# Designing a minibinder against a Paenibacillus lipoprotein

The target is the small peptidoglycan-associated lipoprotein from Paenibacillus.

Target sequence: MKKTKFLLILLFFLLTAGCTGSSKDEKIESLYSKSDDTYMIHLFYEYKTQLDEELLSYMNSSDELLKIINGIQVYDVDRKDNQSKIKSLDIDNFPTILVTNNKDIKLTTHDIEEVKLFFDNIVN

Starting binder sequence: LEYTIESVTKNDDDEVEVKVRLDSPNGRVQRFNLGDDAEEEDGVKTAIFLLIVPVKDEDDEDGEYTSYFVEIEVTLDLDTGEVDVDVDIEEV

The predicted pose of the binder on its target:
Amino acid sequence: MKKTKFLLILLFFLLTAGCTGSSKDEKIESLYSKSDDTYMIHLFYEYKTQLDEELLSYMNSSDELLKIINGIQVYDVDRKDNQSKIKSLDIDNFPTILVTNNKDIKLTTHDIEEVKLFFDNIVN
Amino acid sequence: LEYTIESVTKNDDDEVEVKVRLDSPNGRVQRFNLGDDAEEEDGVKTAIFLLIVPVKDEDDEDGEYTSYFVEIEVTLDLDTGEVDVDVDIEEV
Repeated sequence: MKKTKFLLILLFFLLTAGCTGSSKDEKIESLYSKSDDTYMIHLFYEYKTQLDEELLSYMNSSDELLKIINGIQVYDVDRKDNQSKIKSLDIDNFPTILVTNNKDIKLTTHDIEEVKLFFDNIVN
Repeated sequence: LEYTIESVTKNDDDEVEVKVRLDSPNGRVQRFNLGDDAEEEDGVKTAIFLLIVPVKDEDDEDGEYTSYFVEIEVTLDLDTGEVDVDVDIEEV
């Protein structure tokens, strides 16, 4: 049974021995939605505000929005683990909201009303 | 709401990529990077990722969308090279 134990250890090393580059393109790809006709919302904030609750309330306001919005990801700027993405995206003002589909950033804004206008033009 | 960890990869610079799929009809693979500016304390690097995800059970004709708050914590032990992924999901 030594070959079986060696295979299990080798599989474990393969899972941990992969090489991953955190390139700018890979960090931007992490923002993308599931498909061309669905979207993710990304909220970057310095201070927790009501914007996350306003986005949630807006998304829940119609089934048409719920069908096309895959989710809302929120980023506290004060966390170091968010700072690499913020730097890669050249975000220097907060709050900032990005809307992405599966291959593009479709909107960059500081105003939730522009987000609502973007989606209202899609679902109406 | 269920989830699947699709991959965990680490490079020689202690950068970690974790791919997590949320098992929902509109789910997507989430990619998380633990890099040089991740929080480091006592030889452990940590990143936390926060999402709100709407989910509808396609098999339930009377179903409504339920939104979940998803917290994903990724840690790297710098002494051992071990990566841990902790997913906490709460209905909102």

All structures and binding effects described here are predicted by computation, and none has been measured.

## Strands 4 and 5 and the nearby loops

Design 1 makes K10R+E39D in the starting binder, and computed binding stays about level. Binder position 10 has no steady target contact with either side chain. On strand 4, D39 rests against target K80 as E39 does, so the shorter acid seems sufficient. The starting binder remains the working design.

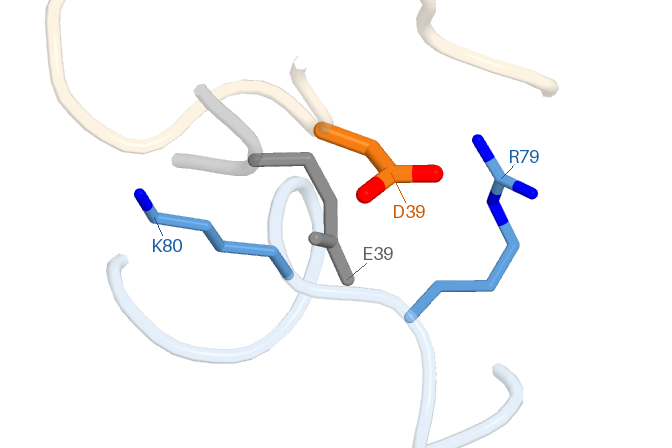
E39D beside target R79 and K80, with the old side chain in gray, the new one in orange and target residues in blue. Throughout, dashed lines are the polar contacts of just the one model drawn; the text goes by what most predictions agree on, which may be fewer bonds.

Design 2, E15D+F32P+L50R, ranks far lower and is dropped. In the working design, binder E15 and F32 only graze the target, while L50 lies against target V74 and pairs with its backbone. The variant cannot be placed reliably. Proline may disrupt strand 3, and arginine may suit the nonpolar V74 poorly, but these effects cannot be separated.

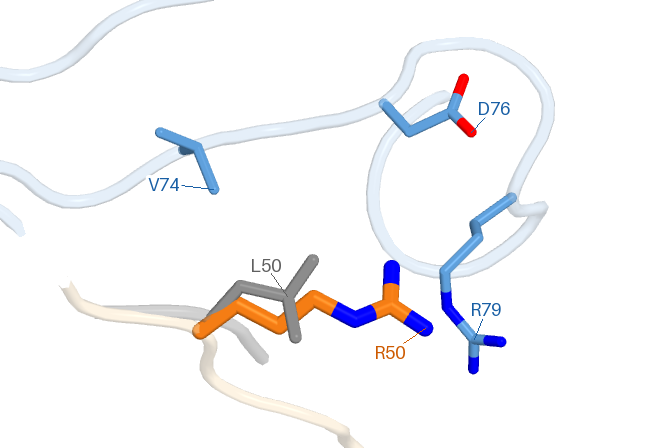
L50R with target V74, D76 and R79.

With K19N+D36P+E58L, design 3, the modelled interface improves. None of the old side chains holds a steady target contact. Now binder N19 hydrogen-bonds to target K34, and the loop residue L58 settles against target D63, L66 and K67, while P36 has no steady partner. The binder also shifts, bringing its L51 onto target M40 and its I52 onto target D52 and L56. Either N19 or L58 could contribute to the gain. All three changes enter the working design.

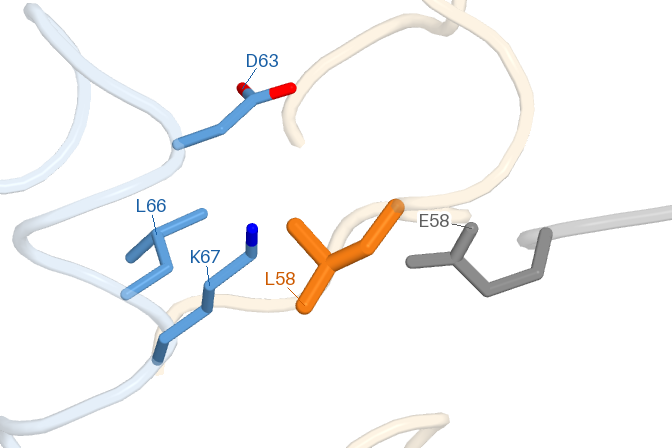
E58L with target D63, L66 and K67, the old binder overlaid on the new pose.

Design 4 carries T75S and ranks about the same. Neither threonine nor serine at this strand 6 position keeps contact with the target, and the change is not kept.

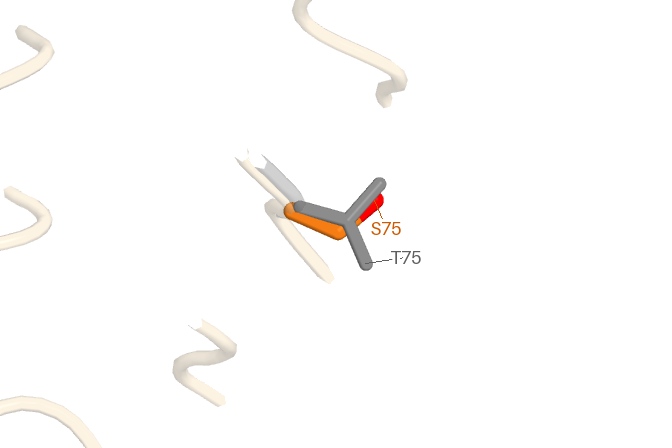
T75S, with no target residue near enough to draw.

The calculation is similarly indifferent to design 5, E41K. Binder position 41, on strand 4, has no steady target partner with either charge, which may be why the reversal matters little. The working design stays as it is.

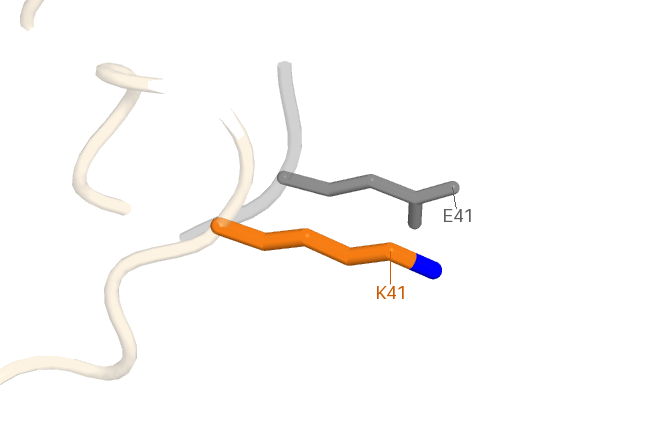
E41K, with no target residue within drawing range.

## Strand 5 and the loop facing the target's D63 helix

Design 6, N19S+A38Y+L58V, is disfavored by the calculation. Binder S19 only brushes target K34, where N19 makes a hydrogen bond, and V58 loses leucine's hold on target D63, L66 and K67. Binder Y38 hardly reaches target D81. Strand 3 gains contacts with target N70 and M40, but they do not compensate. The shorter side chains at 19 and 58 plausibly lack the reach, though no single change can be blamed.

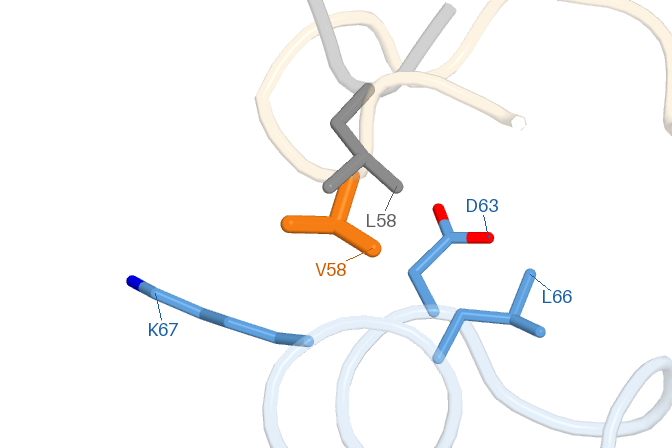
L58V with target D63, L66 and K67.

In design 7, P54Q+K56V, computed binding goes down sharply. The working design sets P54 against target L56, M59 and L66, and its K56 forms a salt bridge with target D63. The variant has no dependable bound arrangement. It puts a polar amide at a hydrophobic patch and removes a complementary charge, and either could explain the loss.

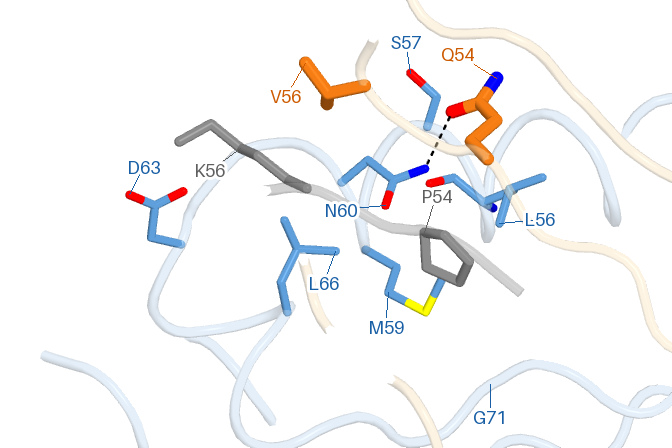
P54Q+K56V among target residues including L56, M59, D63 and L66.

Design 8, L51H, leaves the ranking essentially unchanged. Binder H51 keeps leucine's contact with target M40 and also reaches target G71. This strand 5 position appears to accept a more polar ring without benefiting from it, and the working design retains leucine.

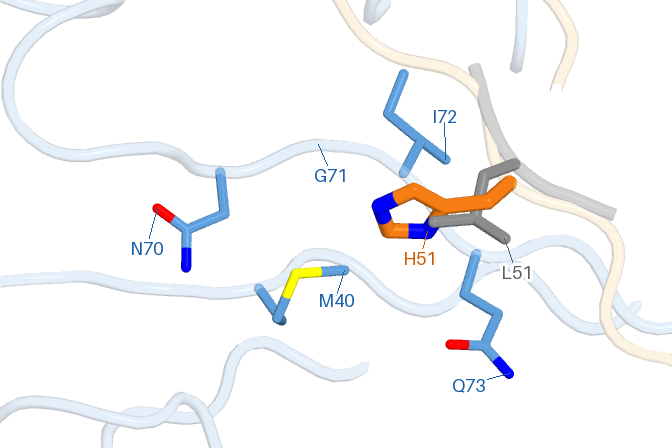
L51H with target M40 and N70 through Q73.

Design 9, K56R, is inferior by the score. Arginine preserves the salt bridge with target D63 but loses lysine's packing against that residue. Nearby, binder L58 comes away from target L66 and K67, and binder Y65 loses its hydrogen bond to the backbone of target N60. The bulkier guanidinium group probably unsettles the loop even though the charge is the same.

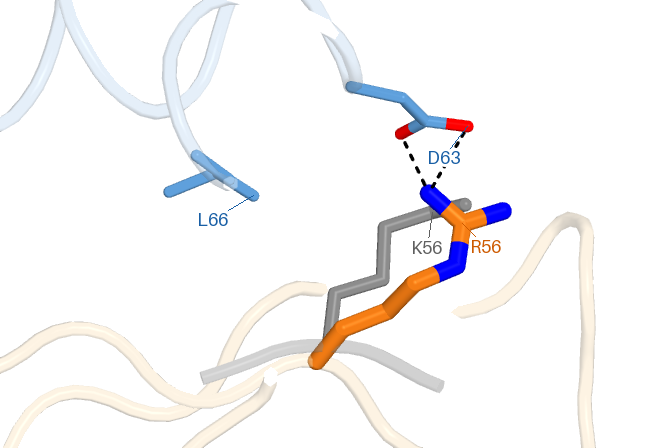
K56R with target D63 and L66.

For design 10, I48V, computed binding holds steady. Binder V48 lies against target R79 as isoleucine does, and its backbone makes a hydrogen bond to target D81. Both side chains are branched at the beta carbon and suit a strand, which may make them interchangeable here. The change is not carried forward.

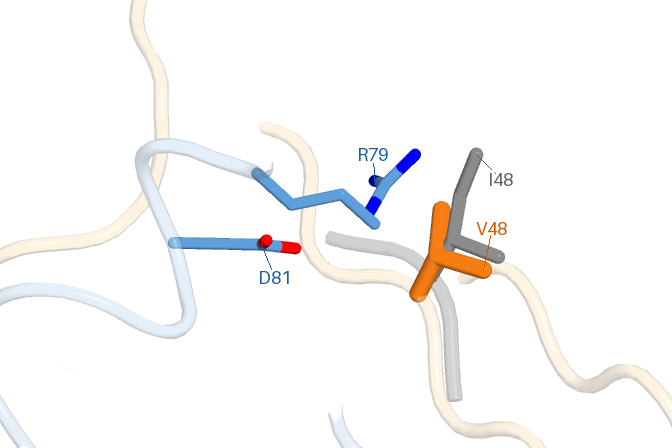
I48V with target R79 and D81.

Design 11 combines Q30R+I52E+L58M and is strongly disfavored by the calculation. In the working design, Q30 hydrogen-bonds to target N70, and L58 meets the target's D63 helix. Binder I52 pairs with the backbone of target I72 while its side chain touches target D52 and L56. No trustworthy pose emerges for the variant. A glutamate beside an aspartate and a leucine is a likely cause, since it risks both repulsion and burial of a charge, but the other changes may contribute.

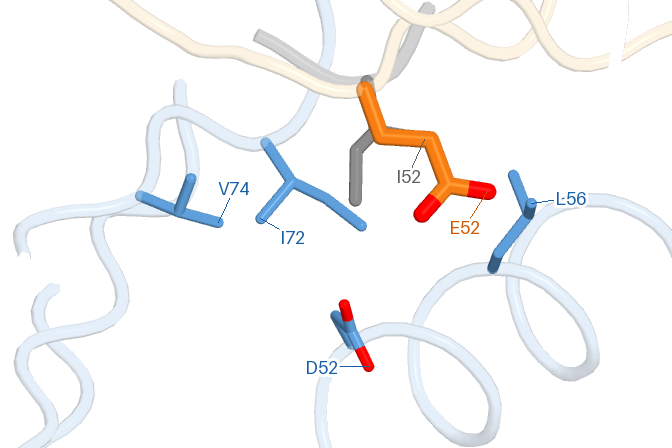
I52E with target D52, L56, I72 and V74, the variant overlaid on the earlier design's pose.

Design 12, V29L+Q30D, comes out about even and is set aside. Binder L29 makes a backbone hydrogen bond to target K34 in place of valine's packing, while D30 gives up the bond to target N70 and only skims target K34. Elsewhere, binder N19 loses target K34, and binder S67 gains a hydrogen bond to target N60. The gains and losses appear to cancel.

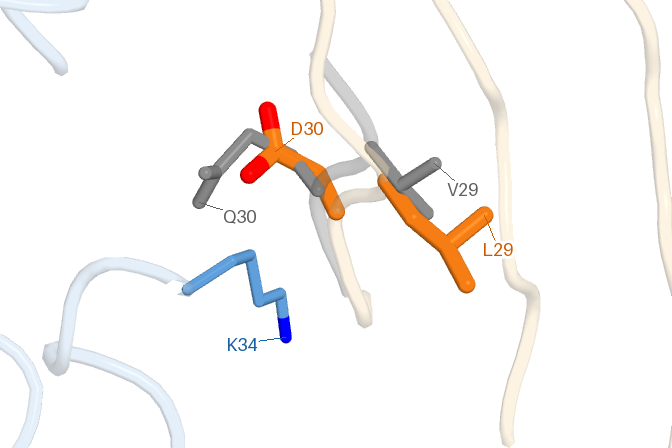
V29L+Q30D with target K34, the old binder overlaid on the new pose.

Design 13 restores the starting residue with L58E, and the modelled interface deteriorates. Glutamate keeps none of leucine's contacts with target D63, L66 and K67, and binder Y65 loses its bond to the backbone of target N60. This isolates L58 as a contributor to the gain in design 3. Leucine presumably covers nonpolar surface on the helix, whereas glutamate prefers water and may be repelled by target D63.

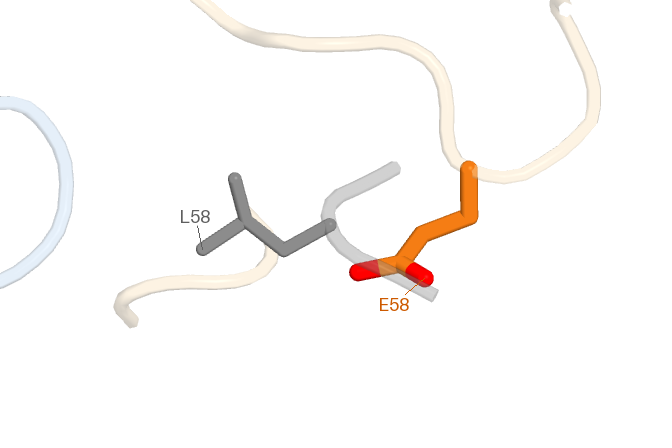
L58E, the old binder overlaid on the new pose, with no target residue near enough to draw.

## Strand 5 and the strands around it

Design 14, E41K+F49Y, ranks higher and becomes the working design. Binder K41 has no steady target contact, and Y49 only grazes target Q73, as phenylalanine does. The differences lie elsewhere: binder F32 gains target M40 and N70, and binder N33 gains target K34, while binder L51 leaves target M40. Because E41K alone is neutral in design 5, F49Y probably matters, by itself or together with K41. Its own contacts do not explain why.

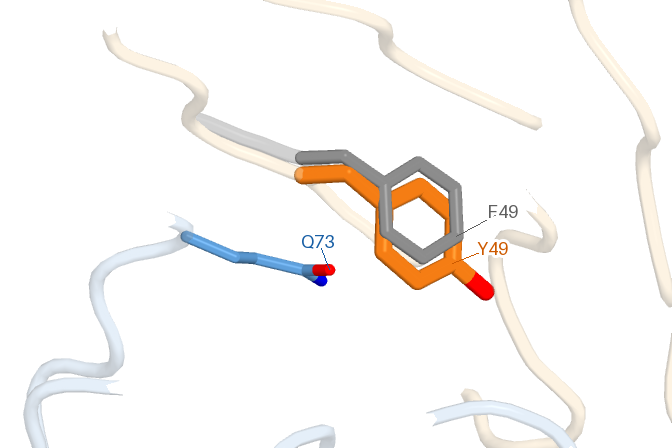
F49Y beside target Q73.

Design 15, F69L, is far inferior by the score. Neither side chain at this strand 6 position steadily touches the target, yet binder N33 loses target K34 and binder S67 loses its hydrogen bond to target N60. Direct contacts do not account for so large a drop. The aromatic ring may support the binder's own fold.

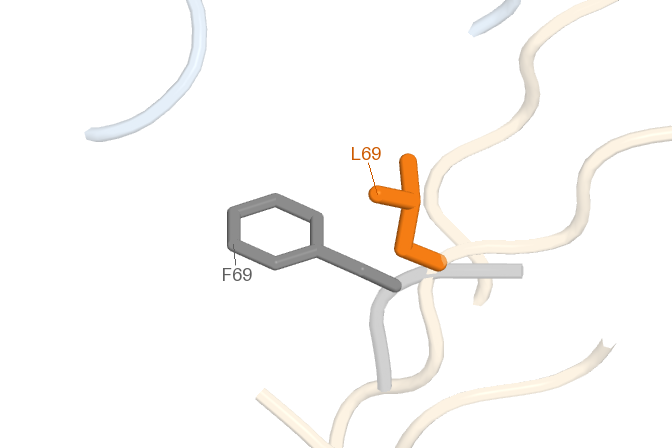
F69L, with no target residue close enough to show.

With I52M+S67Q, design 16, the modelled interface deteriorates greatly. Binder M52 keeps the backbone pairing with target I72 and still touches target D52 and L56, but loses isoleucine's packing against target I72 and V74. Binder S67 rests on target L56 and hydrogen-bonds to target N60, whereas Q67 scarcely meets either. The binder shifts, and its F32 and N33 lose their contacts. Both sites may need compact side chains, though the changes are not tested separately.

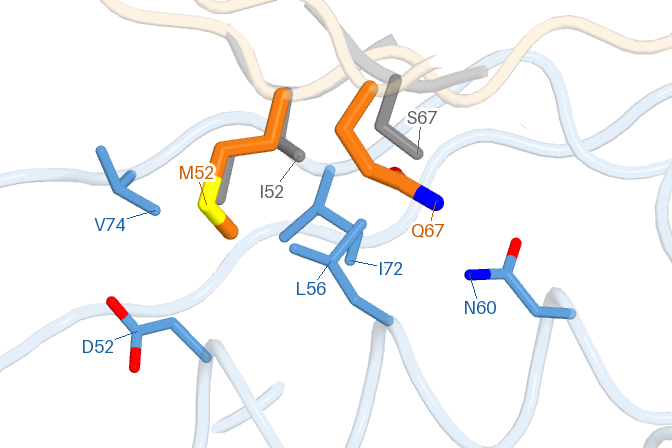
I52M+S67Q with target D52, L56, N60, I72 and V74.

In design 17, F32K, computed binding goes down. Binder F32 lies against target M40 and N70, while K32 leaves both and only brushes target K34. The pose moves, and binder R31 and N33 stop packing against target K34. An aromatic ring is a good partner for methionine, and a lysine probably fits poorly near another positive charge.

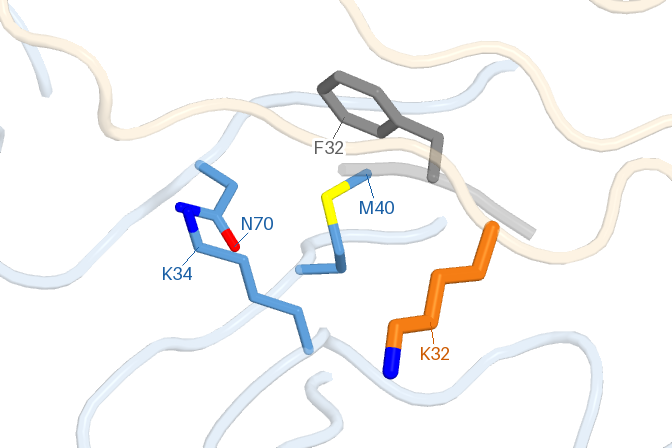
F32K with target K34, M40 and N70.

Design 18 applies T75S to the current working design and is favored by the calculation, so the change is kept. Position 75 still has no steady target contact. Binder N33 gains a hydrogen bond to the backbone of target S30, while binder E17 and E39 come close to the like charges of target E26 and D81, respectively. These mixed differences do not clearly explain the gain. The same change is neutral in design 4, so its effect may depend on the surrounding sequence.

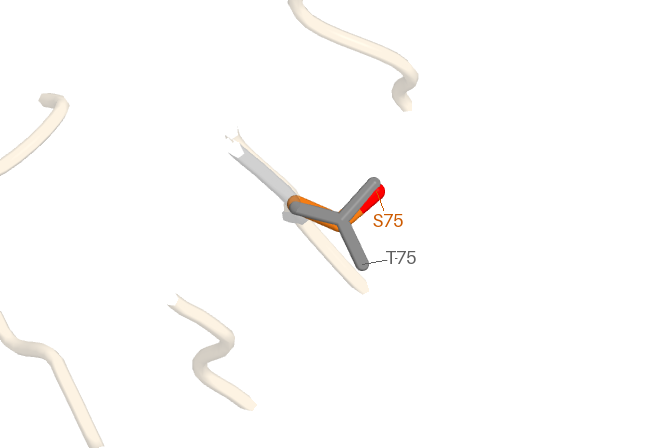
T75S, with no target residue within drawing range.

Design 19, E17D, ranks far lower. Binder E17, on strand 2, sits near the like charge of target E26, and D17 has no steady contact. That might be expected to ease repulsion, but hydrogen bonds also disappear between binder N11 and target E26, and between binder N33 and the backbone of target S30. Aspartate is less suited to strands than glutamate and may disturb this part of the sheet.

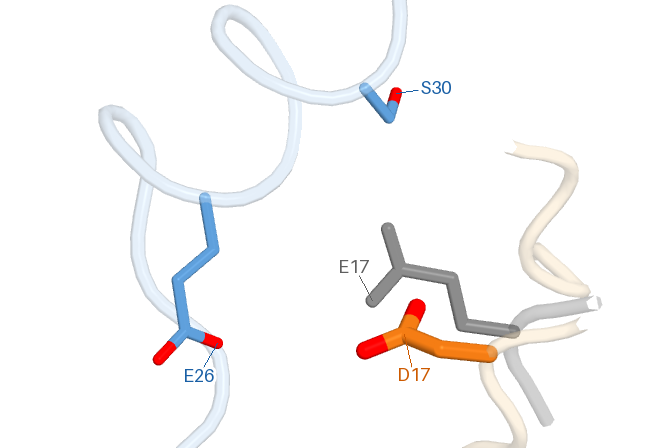
E17D with target E26 and S30.

## The whole interface

The best design overall is design 18, which ranks far higher than the starting binder and carries K19N+D36P+E41K+F49Y+E58L+T75S.

Final binder sequence: LEYTIESVTKNDDDEVEVNVRLDSPNGRVQRFNLGPDAEEKDGVKTAIYLLIVPVKDLDDEDGEYTSYFVEIEVSLDLDTGEVDVDVDIEEV

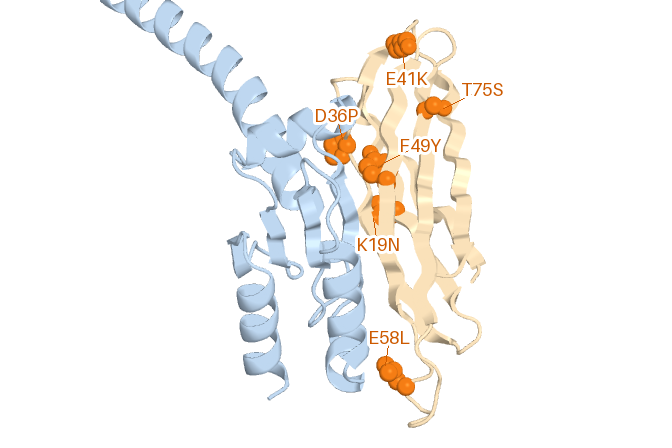
The final complex, with the target in pale blue, the binder in pale orange and side chains that differ from the start as orange spheres.

The predictions favor a binder whose strand 5 pairs with the target's strand, joining the backbones of binder L50 and I52 to target V74 and I72. Isoleucine at 52 also fits against target L56, I72 and V74, and binder P54 covers target M59 and L66. Designs that put charged or polar residues at 50, 52 or 54 lose a reliable pose, although each carries other changes too. Positions 48 and 51 are more tolerant, accepting valine and histidine, respectively.

At the target's D63 helix, the calculation prefers lysine to arginine at binder position 56, and leucine to glutamate at 58. It also prefers an aromatic F32 to lysine against target M40. With less direct evidence, it favors binder N19 reaching target K34 and a small polar S67 bonding to target N60.

Residues with little direct contact matter as well. The predictions favor Y49 alongside K41, and S75 in that setting. They strongly disfavor F69L and E17D, so even a conservative change can be costly when it is accompanied by lost contacts elsewhere in the binder.